The target is a STAS domain-containing protein from Neiella.

Target sequence: MKMNWQDSALVTELTKQGNRWLLAGAFDRFSLMSVWPQLKALPTGSDITLDLQKLGRVDSAGLAGLVQLRIKAEQQQVALNFENVPQQLCHMAHLFNVDVLLALPRQNTSEVENS

Starting binder sequence: MSRRERFLRILAIFRLASRVHESGRPGAEESVEELFEIADSFMDEEPGREFDEEYLRRYFERLAEQFGVDLSDLDLARFLRFN

Predicted starting complex, target first:
Amino acid sequence: MKMNWQDSALVTELTKQGNRWLLAGAFDRFSLMSVWPQLKALPTGSDITLDLQKLGRVDSAGLAGLVQLRIKAEQQQVALNFENVPQQLCHMAHLFNVDVLLALPRQNTSEVENS
Amino acid sequence: MSRRERFLRILAIFRLASRVHESGRPGAEESVEELFEIADSFMDEEPGREFDEEYLRRYFERLAEQFGVDLSDLDLARFLRFN
């Protein structure tokens, strides 16, 4: 029984250090909205790297959140790059045919539009 | 319903949930949880068996009214017209 643990594996944490943002913990239907306002606040025209190495649990709501973030970044001309993407997340993204969206770097010269 | 169509619905629900959360009004957290449960049903492999488009539209309209969300800003038209 762990009432006072603040189970950090179940809490989403977002740390912004300049243009490198670290997303840690769970990113799921129970936790993602706590950081979504900060996460979606992409500075227009910026180059943001979102490091997922400490991302633990992710579900379909979390996947939808990351895809929406990519869409928002493109609308705001933010070069958003995901790094250290967990394999479980890659498998879910592939299942729904959104893996290209998550892997496509904005900074490459030719956005060869296969979308 | 294709996987793409199901995912587009999940995205539309996510957008509504985000706006409901942003409203800060009483009941927002519970409604976000309900919305994500609906989104999870679209992850289910039973395309269209129980999709009551009219019920969902009315439910989304009630949430929009309750939380001050403008549904036209969320591009939900594709969600509501995917026949």

All structures and binding effects described here are computed predictions rather than measurements.

Trial 1 puts serine in place of the binder's Glu22, which forms a salt bridge with target Lys40, and tyrosine in place of Phe36, which packs against target Arg29, Met33 and Ala61. Introduced into the starting design, the pair produces a large loss in predicted binding, and no reliable pose emerges. A lost charge pair or a poorly accommodated hydroxyl could be responsible, and the starting design remains the working design.

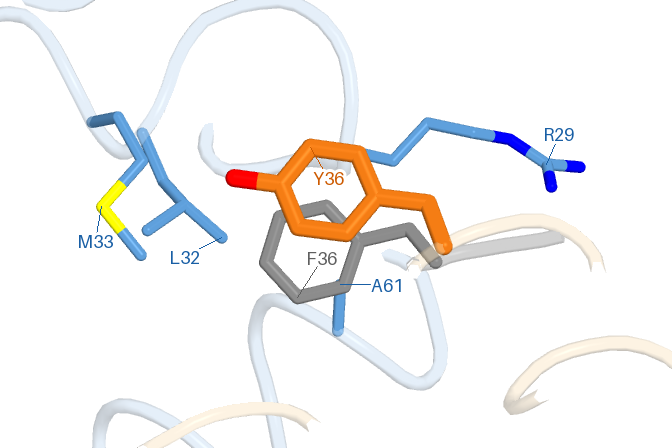
Tyrosine in place of binder Phe36, overlaid on the earlier pose near target Arg29, Leu32, Met33 and Ala61, with the old side chain gray, the new one orange and target residues blue. In every panel, a dashed line is a polar contact in that particular model; the discussion ignores those that don't recur across predictions.

Trial 2 places aspartate at the binder's Glu33, which has no stable target contact. Grafting it onto the working design leaves the modelled grip about the same. The shorter acid only grazes target Arg29, probably too lightly to matter, and is not kept.

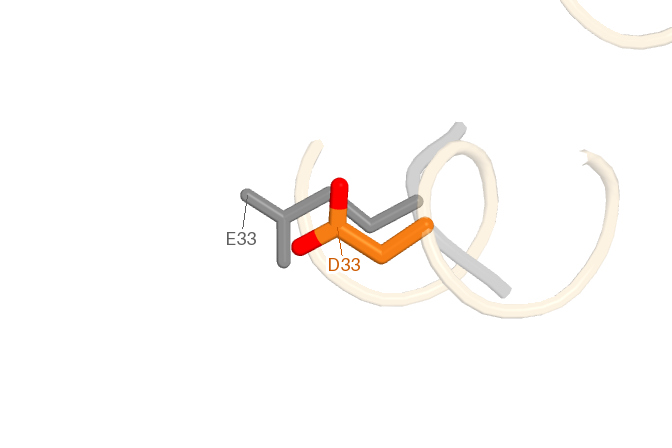
Aspartate in place of binder Glu33, with no target residue close enough to show.

Trial 3 tests tyrosine in place of Ile10, a first-helix binder residue that just brushes target Ser60 and Ala64. The model indicates a stronger interface, and the substitution is carried forward. Tyr10 packs against target Ser60, Ala61 and Ala64 and hydrogen-bonds to the Ala61 backbone, suggesting that the ring fills space left by these small residues. Binder Arg4 and His21 gain hydrogen bonds to the backbone of target Asn97 and Met33, respectively, while binder Leu11 loses target Val67, and binder Asp40 and Met43 lose target Ser60.

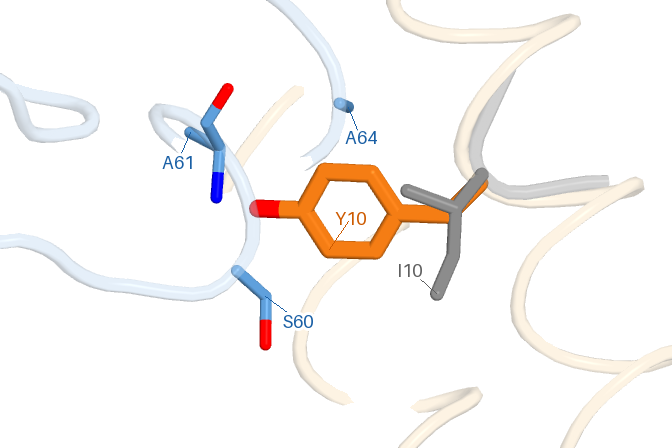
Tyrosine in place of binder Ile10, beside target Ser60, Ala61 and Ala64.

Trial 4 uses proline in place of binder Arg15, which packs against and hydrogen-bonds to target Gln68. Relative to the working design, the predicted outcome is a loss. Pro15 keeps the packing but not the hydrogen bond, and binder Leu11 trades its packing on Gln68 for a backbone hydrogen bond and contact with target Val67. Proline may also strain the first helix, and Arg15 stays.

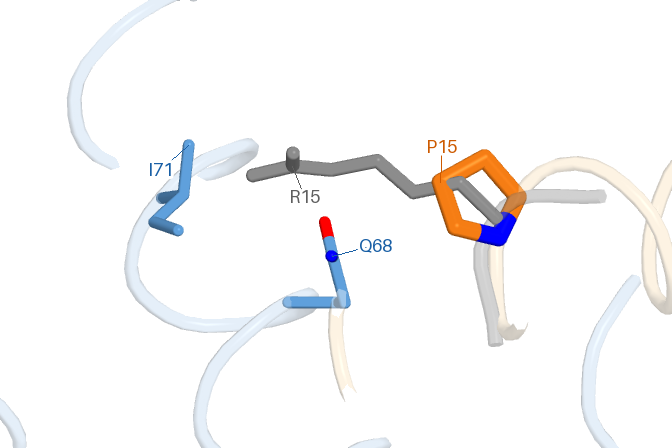
Proline in place of binder Arg15, near target Gln68 and Ile71.

Trial 5 has leucine in place of binder Tyr10, which lies against target Ser60, Ala61 and Ala64. In the working design, this lowers predicted binding and is discarded. Leu10 reaches Ser60 and Ala64 but neither packs on Ala61 nor bonds to its backbone. Like isoleucine, it seems to lack the reach and hydroxyl that suit this site.

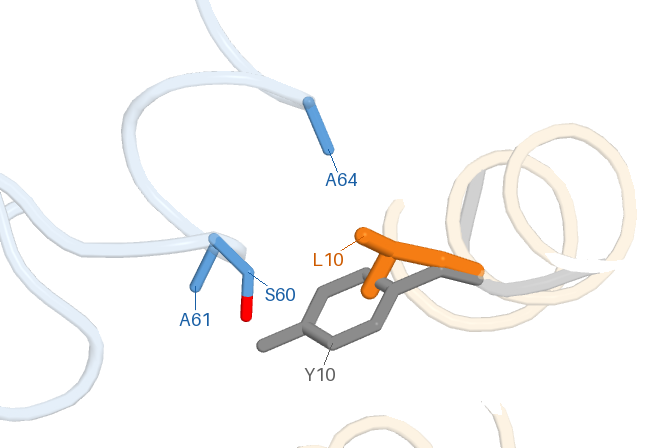
Leucine in place of binder Tyr10, beside target Ser60, Ala61 and Ala64.

Trial 6 combines arginine in place of binder Phe14 with threonine in place of Asp40. The ring sits among target Leu32, Met33, Trp36, Ala64, Gly65 and Gln68, and the acid pairs with target Arg29. Grafting both onto the working design greatly loosens its predicted grip, and neither is kept. The pose becomes uncertain. Burying a charge in a largely nonpolar patch is a plausible cause, but the effect of removing the salt bridge cannot be separated from it.

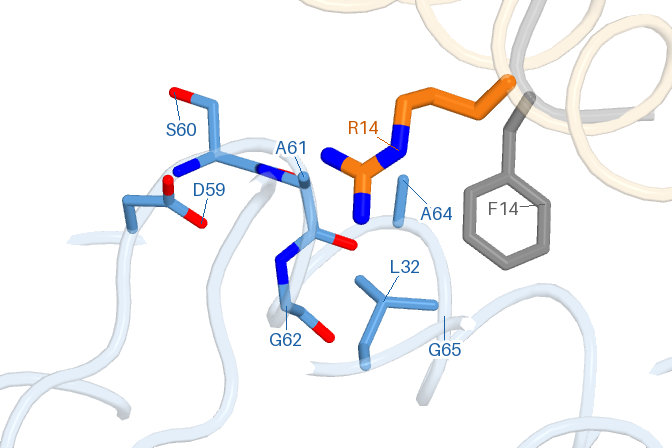
Arginine in place of binder Phe14, overlaid on the earlier pose near target Leu32, Ala61, Ala64 and Gly65.

Trial 7 puts asparagine in place of binder Arg4, which hydrogen-bonds to the backbone of target Asn97. The modelled interface is about as strong as before. Asn4 bonds to the backbone of target Phe96 and rests against Asn97, apparently an even exchange, and is not adopted.

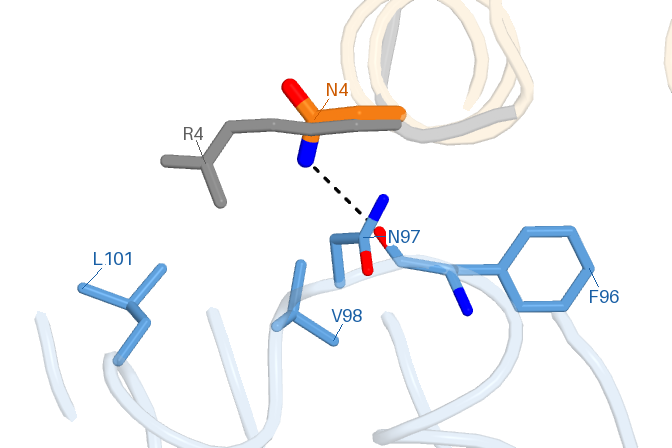
Asparagine in place of binder Arg4, near target Phe96, Asn97 and Val98.

Trial 8 puts lysine in place of the same Arg4 and isoleucine in place of Met43, a second-helix binder residue touching target Phe96. Against the working design, the computed outcome is essentially even, and both are set aside. Lys4 packs on target Asn97 without the hydrogen bond, and Ile43 still meets Phe96. The bond from Arg4 thus appears dispensable.

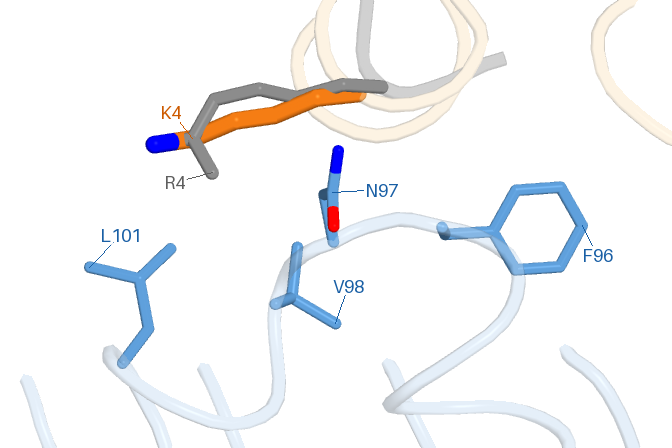
Lysine in place of binder Arg4, near target Phe96, Asn97 and Val98.

Trial 9 tests arginine in place of binder Phe36, the second-helix ring against target Arg29, Met33 and Ala61. Introduced into the working design, it produces a large drop in predicted binding and is rejected. Arg36 lies against target Arg29 and Phe30, leaving Met33 and Ala61. Binder Tyr10 loses its Ser60 contact and Ala61 hydrogen bond, and binder Phe14 loses Ala64. A positive charge beside Arg29 is probably unfavorable, and the original ring may help seat the neighboring aromatics.

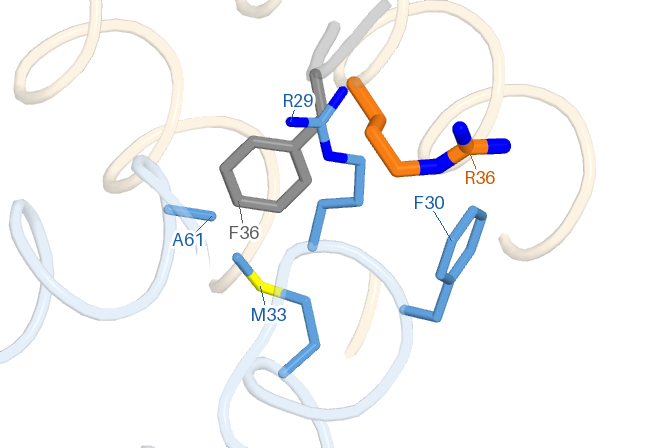
Arginine in place of binder Phe36, near target Arg29, Phe30, Met33 and Ala61.

Trial 10 pairs arginine in place of binder Tyr10, which covers target Ser60, Ala61 and Ala64, with phenylalanine in place of Leu11, which touches target Ala64 and Gln68. Together they sharply loosen the working design's modelled grip and are dropped. With no dependable pose, the cause is open: either added charge or added bulk could disturb the close fit around Ala64.

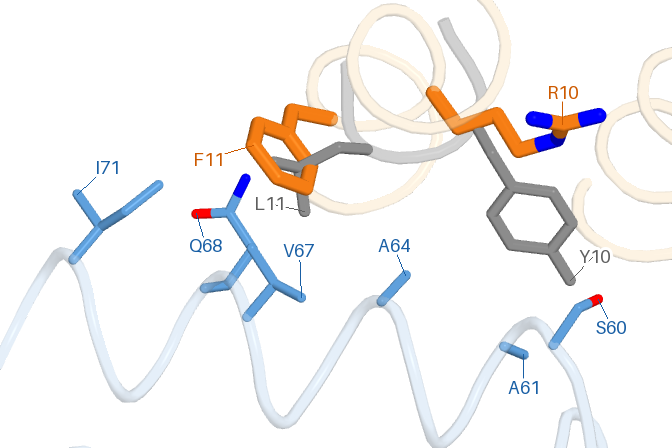
Arginine and phenylalanine in place of binder Tyr10 and Leu11, near target Ser60, Ala61, Ala64, Val67 and Gln68.

Trial 11 puts tyrosine in place of binder Phe42, which has no persistent target contact, and valine in place of Met43, which touches target Phe96. The model predicts a stronger interface, and both join the working design. Tyr42 makes no lasting contact either, and Val43 keeps the packing on Phe96. The contacts do not explain the gain, and neither substitution can be credited alone.

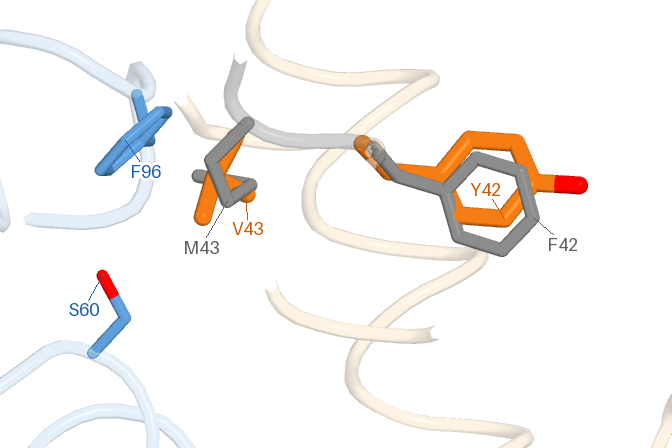
Tyrosine and valine in place of binder Phe42 and Met43, with target Ser60 and Phe96.

Trial 12 uses aspartate in place of binder Glu37, which grazes target Arg29, and glycine in place of Asp75, a binder loop residue with no regular target contact. Compared with the working design, the predicted outcome is a gain, and both are carried forward. Asp37 forms a salt bridge with Arg29, which also gains a hydrogen bond to the backbone of binder Glu33. The shorter acid may position its charge better, although an indirect contribution from Gly75, still off the interface, is not excluded.

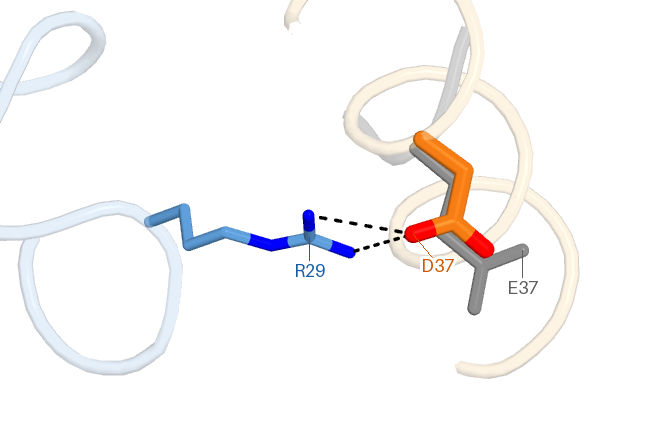
Aspartate in place of binder Glu37, with target Arg29.

Trial 13 puts arginine in place of binder His21, which packs on target Met33 and bonds to its backbone, and glutamine in place of binder Glu33, whose backbone bonds to target Arg29. The pair produces no net change in predicted binding and is not retained. Gln33 adds hydrogen bonds to Arg29 and packs on target Phe30. Arg21 keeps only the packing, and binder Ser18 loses its hydrogen bond to target Trp36, so gains and losses may cancel.

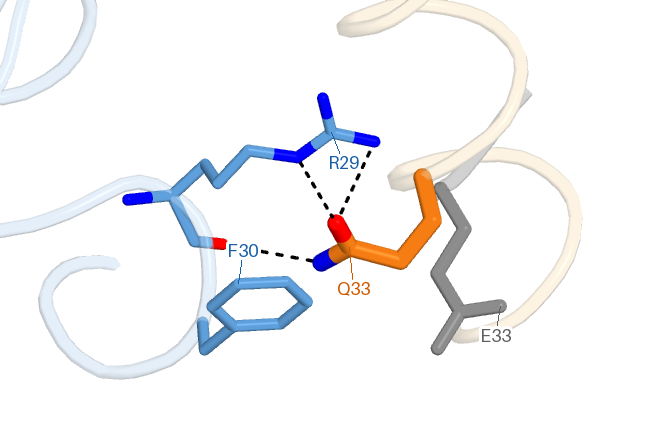
Glutamine in place of binder Glu33, near target Arg29 and Phe30.

Trial 14 tests arginine in place of Glu65, on the binder's third helix and without consistent target contact. Grafting it onto the working design leaves the expected grip essentially unchanged. Arg65 also stays clear of the target, which probably explains the indifference to charge reversal, and Glu65 remains.

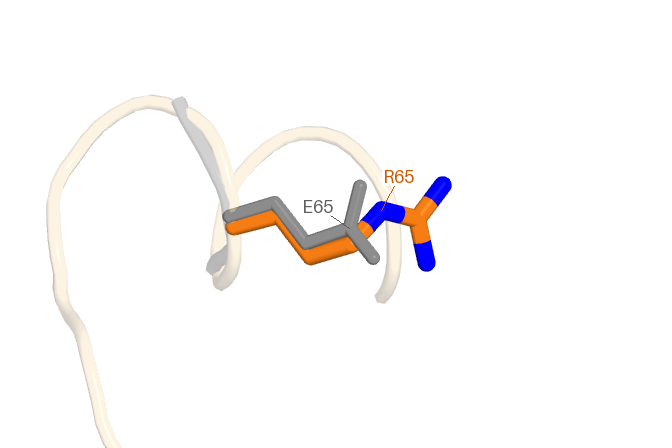
Arginine in place of binder Glu65, with no target residue near enough to draw.

Trial 15 combines tyrosine in place of binder Glu22, the partner of target Lys40, with aspartate in place of binder Glu33, whose backbone bonds to target Arg29. Modelled interface strength stays about the same, and neither is adopted. Tyr22 gives up the salt bridge but packs on target Met33, Trp36 and Pro37 and bonds to the Met33 backbone, while Asp33 adds a salt bridge to Arg29. These gains may be offset as binder Leu11, Phe14 and Ser18 lose contacts with target Gln68, Met33 and Trp36, respectively.

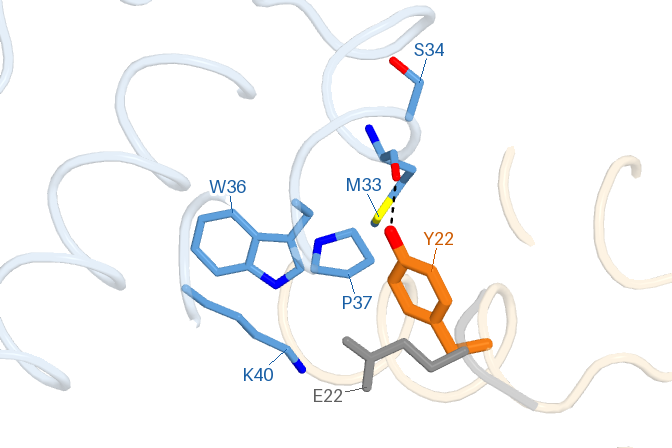
Tyrosine in place of binder Glu22, near target Met33, Trp36, Pro37 and Lys40.

Trial 16 puts aspartate in place of binder Ser18, which touches target Met33 and hydrogen-bonds to target Trp36, and proline in place of Gly48, a binder loop residue without stable target contact. The predicted outcome against the working design is a draw, and neither is kept. Pro48 stays off the interface, while Asp18 bonds to and packs on Trp36 and pairs with target Lys40. Target Met33, however, loses its packing with binder positions 14 and 18 and its hydrogen bond to binder His21, which may cancel the benefit.

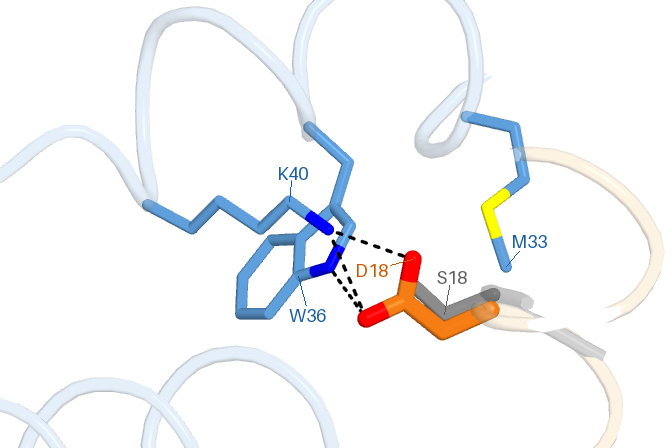
Aspartate in place of binder Ser18, near target Met33, Trp36 and Lys40.

The best design is that of trial 12, which differs from the start by Tyr10, Asp37, Tyr42, Val43 and Gly75. It has a confidently modelled interface and is predicted to bind far better than the starting design.

Final binder sequence: MSRRERFLRYLAIFRLASRVHESGRPGAEESVEELFDIADSYVDEEPGREFDEEYLRRYFERLAEQFGVDLSDLGLARFLRFN

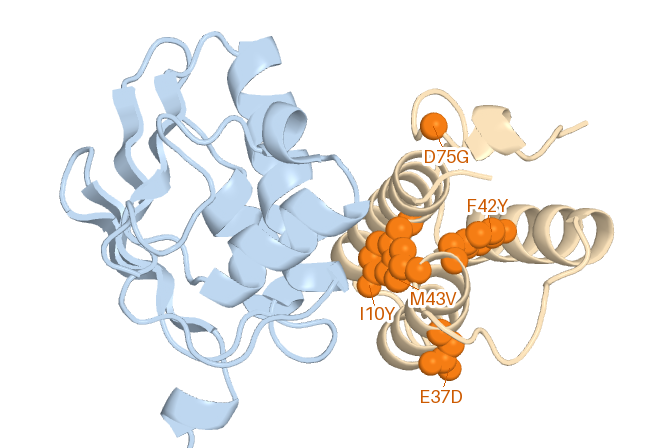
The final complex, with the target pale blue, the binder pale orange and side chains that differ from the start as orange spheres.

For this target, the predictions favor an aromatic core presented by the binder's first two helices. Binder Phe7, never varied, covers target Leu63, Ala64, Val67, Phe96 and Val98, while binder Phe14 and Phe36 pack around target Met33, Ala61 and Ala64. Binder position 10 prefers tyrosine to isoleucine or leucine, probably because it both packs and bonds to the target's Ala61 backbone. Around this core, the favored binder has leucine at 11 and arginine at 15 against target Gln68, aspartates at 37 and 40 facing target Arg29, and a nonpolar residue at 43 against target Phe96, with valine at 43 and tyrosine at 42 supported only as a pair.

The predictions disfavor proline at binder position 15 and arginine at 36. Arginine at 10 or 14 and tyrosine at 36 also warrant caution, though each is tested only alongside another substitution. Binder positions 4, 18, 21, 22, 33 and 65 accept some changes without a predicted gain, and new contacts at the rim appear to offer little when existing ones are lost in exchange.